User: A tryptophan stands out at this site on the target, a bacterial DUF3850 domain-containing protein. How does the 72-residue minibinder meet it?

Target: MMTHNLKTLPVYFNRVWELEKQFEIRKNDRGFQTGDKLRLEEWTEKDGYTQRFIECTVKYVLHGFEGLTDGYVALGIEINSCVS

Starting binder: RLEEYMRRAKRVFEAAKARKPSLAGATLHLQKDGDSLVIEVAANGEEFRAEARNDDARLDAAIRRMDEFLNQ

Co-folded model of the target and the binder:
Amino acid sequence: MMTHNLKTLPVYFNRVWELEKQFEIRKNDRGFQTGDKLRLEEWTEKDGYTQRFIECTVKYVLHGFEGLTDGYVALGIEINSCVS
Amino acid sequence: RLEEYMRRAKRVFEAAKARKPSLAGATLHLQKDGDSLVIEVAANGEEFRAEARNDDARLDAAIRRMDEFLNQ
């Protein structure tokens, strides 16, 4: 089990925050696996980290899907905690 | 079920912050703990904490207590 800290732009962060989006699409540079933890950290290039974050668990990894750019995965997620 | 109450708690917290400038530095921490929701709020040097089992009446009450804390 691994914990991955991921910078997340506000537009995508808010979708997860509001429970509208229960997935993440990311370059698979970390070797994401089911059971891993994600810490989605709201971040902007202008202001840096806003100090809001979401902790979630990877429930599913979609790899090799034709509609994704090579090297990318879609991660199904379940929210565990929210900090503002 | 808990996720929907988490959403409600976030909305109540954000609405309170939007209405009250004194809450600009307030923080919220929501966490699932087994079959329970833990709500923690810090504001103006005071702290609020509630833990509610996954029961509609208990979860509703926890959110109302948080709202009351934010509006005092």

Expert: The structures here are modeled, so every effect on binding is a prediction, not a measurement. The binder's first helix lies against that tryptophan, Trp17, and the target's neighboring Glu18 and Leu19. Its first strand pairs with the target's last, forming backbone hydrogen bonds from binder Leu28, Leu30 and Lys32 to target Ser84, Cys82 and Asn80, respectively.

User: What does Arg7→Glu in the binder's first helix do?

Expert: The calculation disfavors it. Arg7 rests on target Leu19, whereas the mutant has no reliable placement. A negative charge near target Glu18 may be unwelcome.

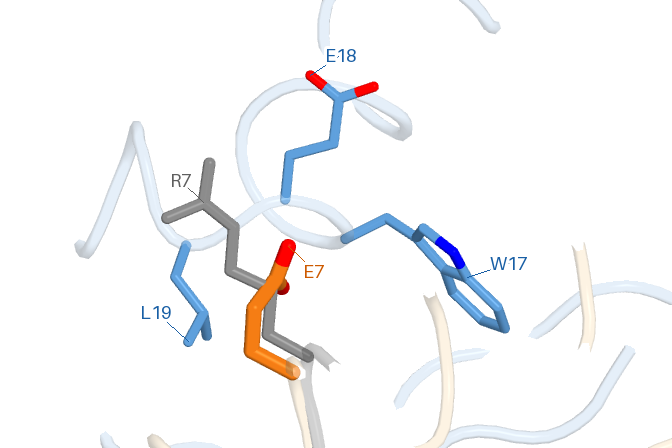
Arg7→Glu, with the old side chain gray, the new one orange, and target Trp17, Glu18 and Leu19 blue. The close-ups each come from a single predicted structure, whose polar contacts are dashed; the description keeps to bonds found in a majority of the models.

User: And Lys10→Ile with Lys32→Ile?

Expert: The pair is disfavored. Lys10 lies against target Trp17 and Cys82, and the lysines hydrogen-bond to the target backbone at Trp17 and Ile79, respectively. Isoleucine side chains cannot make those bonds, but the mutant's position is uncertain and neither mutation is isolated.

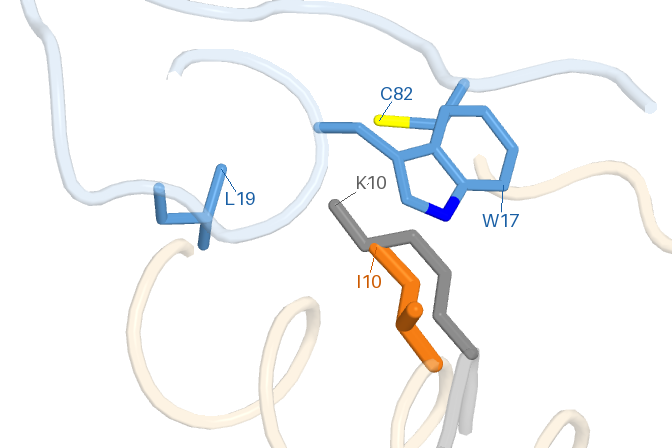
Lys10→Ile beside target Trp17, Leu19 and Cys82.

User: What about Gln31→Glu, in the strand?

Expert: It is about neutral, so the parent sequence stays. Both similarly shaped side chains lean on target Ser81.

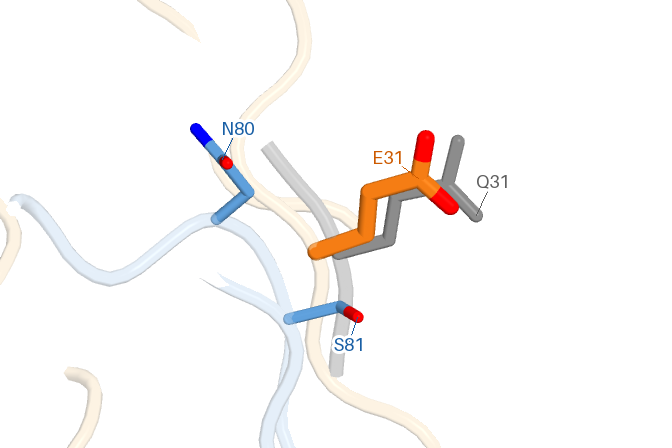
Gln31→Glu beside target Asn80 and Ser81.

User: How does Arg7→Tyr with Leu30→Glu fare?

Expert: It is strongly disfavored by the calculation. The parent's contacts with target Leu19 and Cys82 give way to an uncertain complex. A charge midway along the paired strand may be costly, though the tyrosine could contribute.

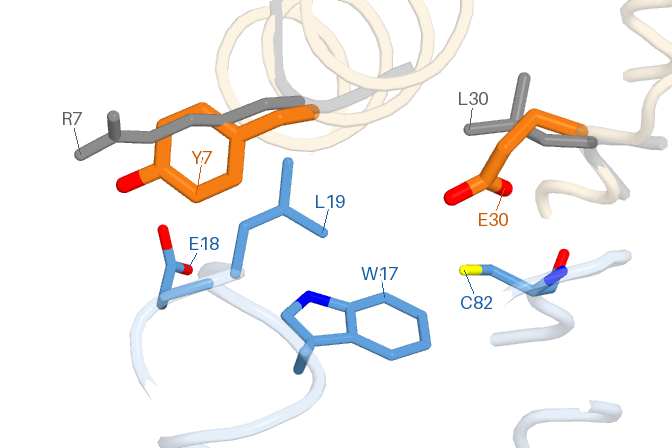
Arg7→Tyr and Leu30→Glu, overlaid on the parent's pose, with target Trp17, Glu18, Leu19 and Cys82.

User: And Arg7→Leu with Leu30→Phe?

Expert: This trial is disfavored. Hydrophobic replacements might seem suited to target Leu19 and Cys82, yet no dependable arrangement emerges. Shape may matter as well as greasiness.

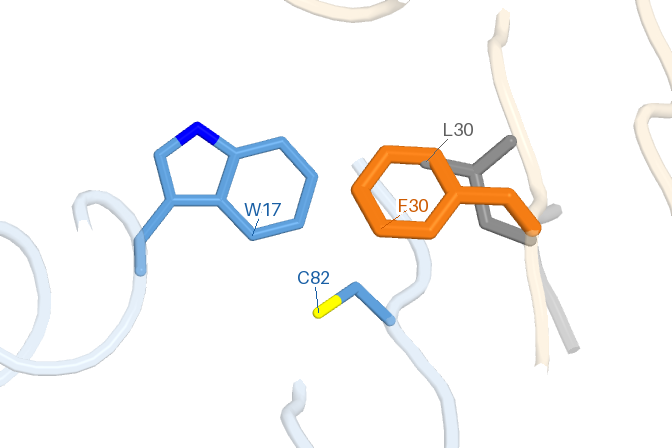
Leu30→Phe beside target Trp17 and Cys82.

User: What happens with Lys32→Leu?

Expert: The calculation is essentially indifferent, and the mutation is not kept. Leucine gives up the hydrogen bond to target Ile79 but preserves backbone pairing with Asn80, suggesting the former is dispensable. Binder Arg7 also gains a bond to the backbone of target Glu18.

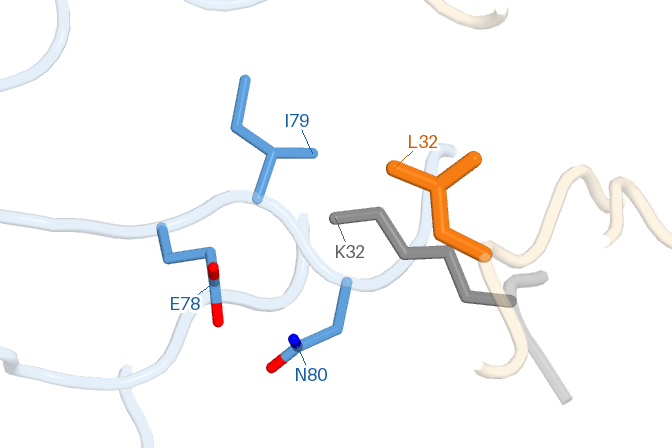
Lys32→Leu beside target Glu78, Ile79 and Asn80.

User: Arg7→Lys together with Leu30→Lys?

Expert: That is heavily disfavored. The contacts with target Leu19 and Cys82 can no longer be placed reliably. Position 7 keeps its charge, so suspicion falls on charging position 30, although this trial cannot separate them.

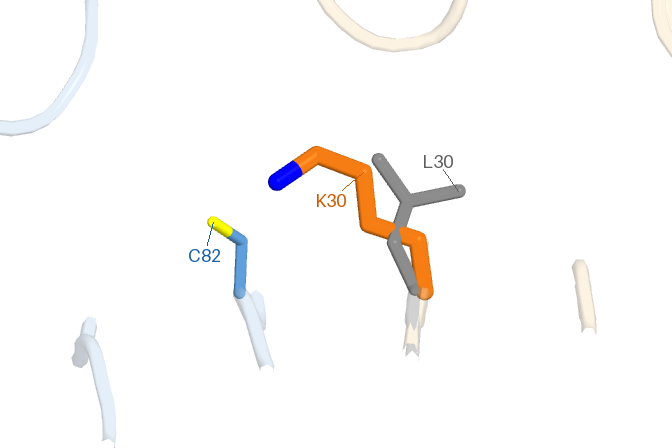
Leu30→Lys, overlaid on the parent's pose, with target Cys82.

User: What about Glu3→Phe and Glu4→Tyr, early in the helix?

Expert: The calculation disfavors them. Glu3 sits near the like-charged target Glu78, and Glu4 only grazes target Leu19. Removing a repulsion sounds helpful, but the mutant docks ambiguously, and the contacts do not explain why.

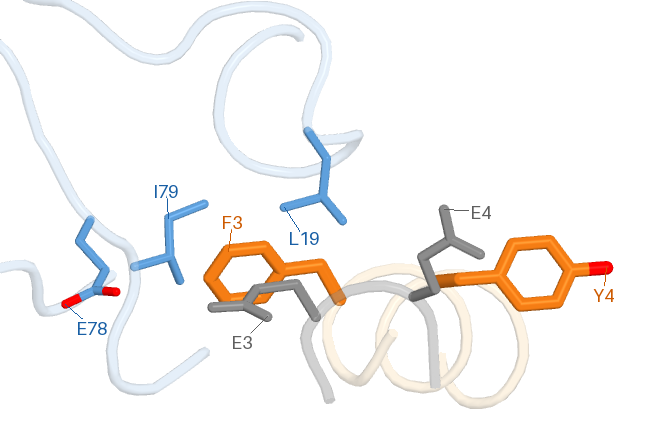
Glu3→Phe and Glu4→Tyr beside target Leu19, Glu78 and Ile79.

User: And Lys32→Trp?

Expert: It is disfavored. Lysine bonds to target Ile79 and Asn80, while tryptophan leaves the docking unresolved. Since leucine is tolerated, bulk is a likelier cause than lost charge.

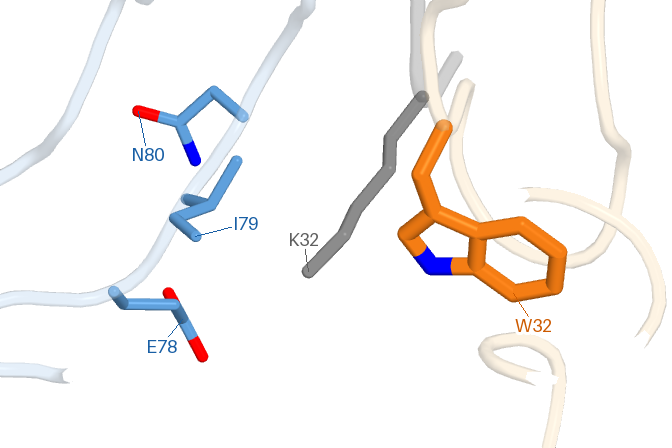
Lys32→Trp beside target Glu78, Ile79 and Asn80.

User: How about Glu14→Ile in the helix with Thr27→Phe in the strand?

Expert: They are strongly disfavored. Glu14 hydrogen-bonds to target Trp17, and Thr27 brushes target Ser84. The mutant finds no convincing fit, perhaps through losing that bond or crowding the strand.

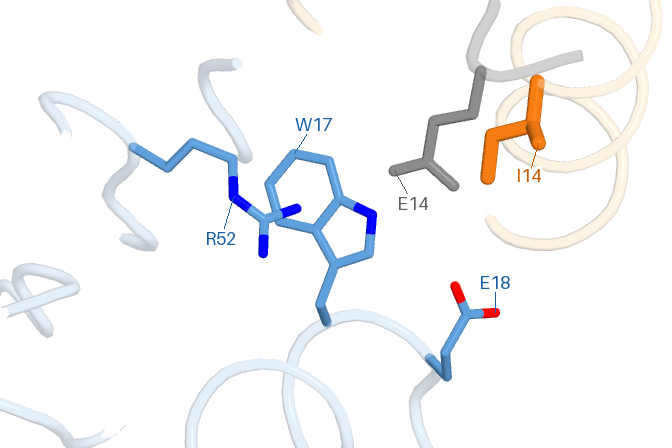
Glu14→Ile beside target Trp17, Glu18 and Arg52.

User: What does Arg7→Asn do?

Expert: It is favored by the calculation and joins the parent sequence. Asparagine still rests on target Leu19, and binder Glu3 no longer sits close to target Glu78. A short, neutral side chain may keep the packing without the charge that glutamate brings.

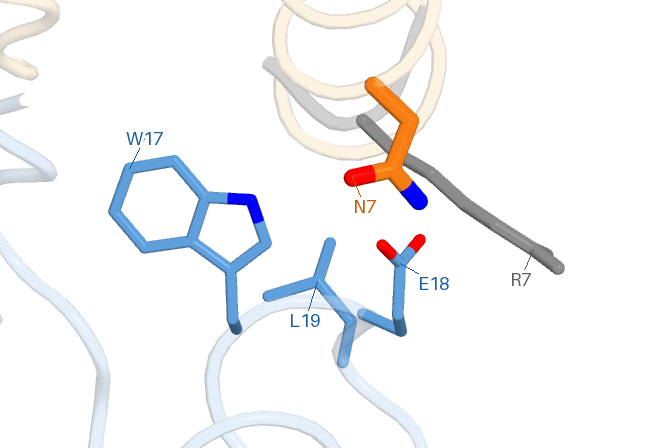
Arg7→Asn beside target Trp17, Glu18 and Leu19.

User: On that parent, what about Lys10→Ile with Glu14→Asp?

Expert: The calculation strongly disfavors them. Lys10 holds target Trp17 through packing and a hydrogen bond, while Glu14 now just skims target Ser84. The mutant's placement is unclear. Both trials containing Ile10 lose ground, which implicates it without proof.

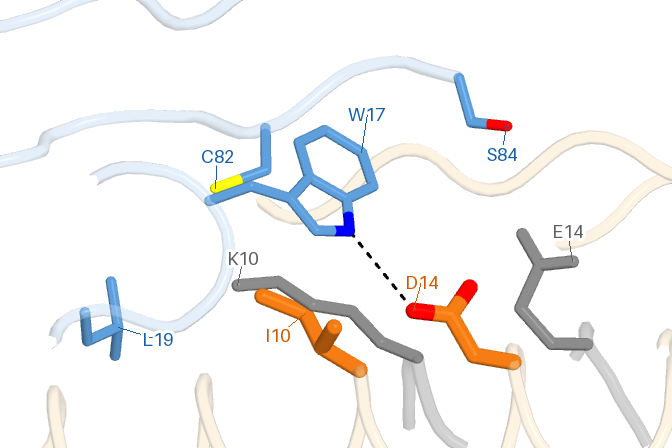
Lys10→Ile and Glu14→Asp beside target Trp17, Leu19, Cys82 and Ser84.

User: And His29→Phe with Lys32→Glu?

Expert: These are sharply disfavored. His29 lies on target Val83 and Lys32 bonds to target Ile79 and Asn80, but the mutant yields no trustworthy complex. Glu32 might repel target Glu78, though the phenylalanine may also matter.

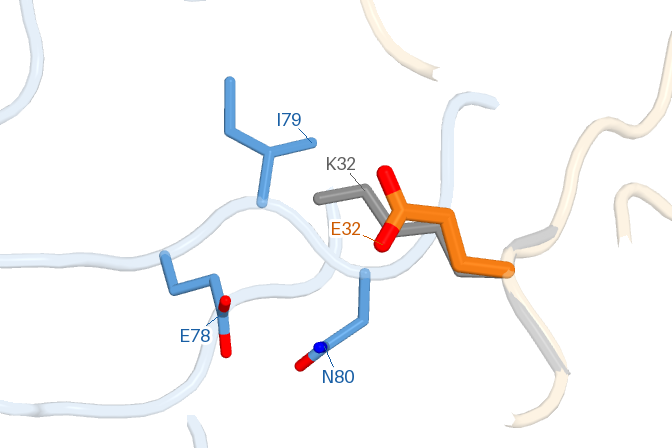
Lys32→Glu, overlaid on the parent's pose, with target Glu78, Ile79 and Asn80.

User: What if Gln31→Glu and Lys32→Leu come together?

Expert: The combination is favored, and both are carried forward. Glu31 now only brushes target Asn80 and Ser81, while Leu32 loses the bond to target Ile79 and keeps the pairing with Asn80. Binder Met6 gains packing against target Cys82, which may explain the benefit. Each mutation is neutral alone in the starting binder, so the effect may depend on their combination or on Asn7.

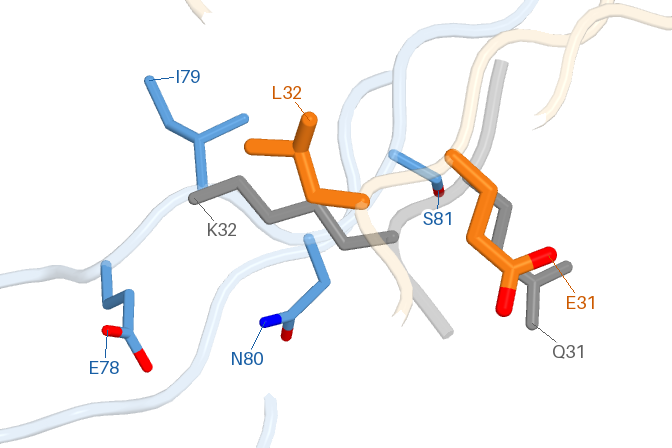
Gln31→Glu and Lys32→Leu beside target Glu78, Ile79, Asn80 and Ser81.

User: How does Leu30→His do?

Expert: It is strongly disfavored by the calculation. Leu30 pairs with target Cys82, and histidine alone is enough to leave the complex ill-defined. Although that bond uses backbone atoms, a nonpolar side chain may be needed to seat the strand.

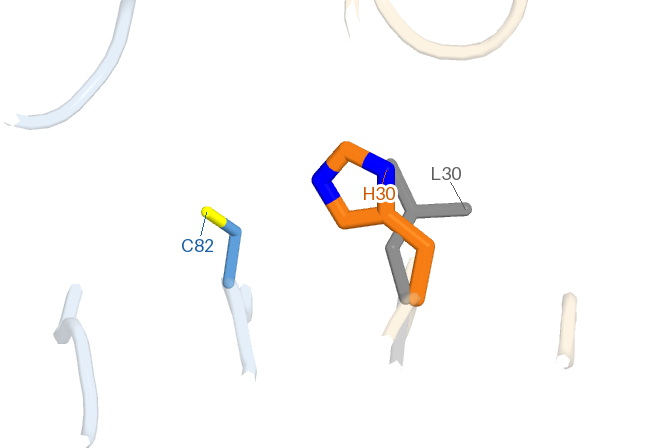
Leu30→His, overlaid on the parent's pose, with target Cys82.

User: What about Asp33→Arg in the strand and Ala57→Gly in a loop?

Expert: The calculation favors them, and both enter the parent sequence. Neither position touches the target consistently, before or after. Binder Glu31 settles against target Ser81, but the contacts offer little explanation, so the effect may be indirect.

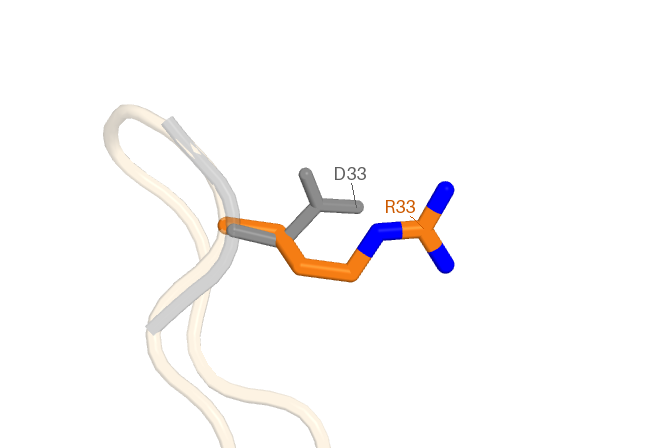
Asp33→Arg, with no target residue close enough to draw.

User: And Glu3→Ala with Lys10→Asp?

Expert: This pair is heavily disfavored. Position 3 touches target Leu19 either way. Asp10 still meets target Trp17 and gains a salt bridge to target Arg52, but loses lysine's bond to the Trp17 backbone and its packing on Cys82. Binder Met6 leaves target Ser81 and Cys82, and binder Asn7 loses a bond to the backbone of target Glu18. New contacts from binder Glu14, Leu30 and Leu32 apparently fail to compensate.

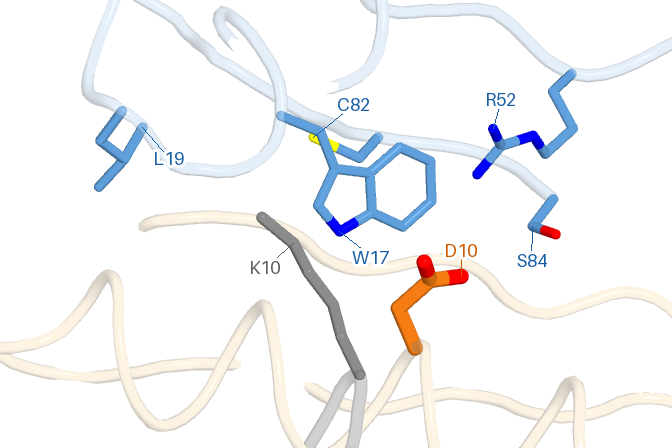
Lys10→Asp beside target Trp17, Leu19, Arg52, Cys82 and Ser84.

User: Which design comes out best overall?

Expert: The one carrying Arg7→Asn, Gln31→Glu, Lys32→Leu, Asp33→Arg and Ala57→Gly, which the calculation strongly favors over the start. Its interface is predicted with confidence.

Final binder: RLEEYMNRAKRVFEAAKARKPSLAGATLHLELRGDSLVIEVAANGEEFRAEARNDDGRLDAAIRRMDEFLNQ

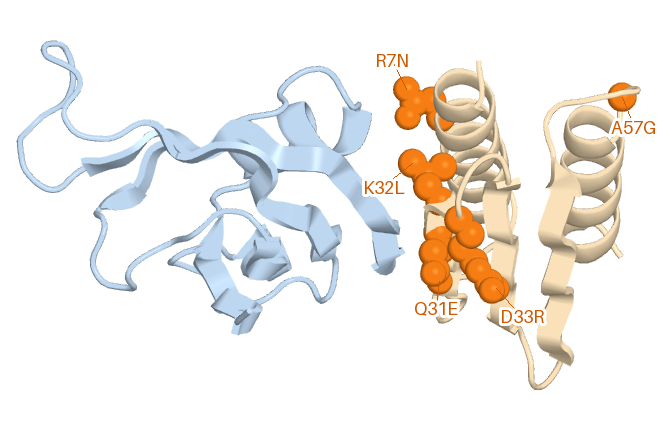
The final complex, with the target pale blue, the binder pale orange, and side chains that differ from the start as orange spheres.

User: So what does this target want from a binder?

Expert: The predictions favor a strand whose positions 28, 30 and 32 pair with target Ser84, Cys82 and Asn80, with leucine at each in the best design. Between them, binder His29 covers target Val83, and glutamate or glutamine at 31 meets target Ser81.

On the helix, they favor Lys10 reaching across target Trp17 to its backbone and a compact, neutral Asn7 against target Leu19. Binder Met6 adds packing on target Ser81 and Cys82, and binder Arg11 forms a salt bridge with target Glu18, though neither is varied here.

The predictions disfavor glutamate at binder position 7, histidine at 30 and tryptophan at 32. Paired mutations also caution, less directly, against replacing Lys10 or Glu14, putting either charge at 30, or placing an acid at 32.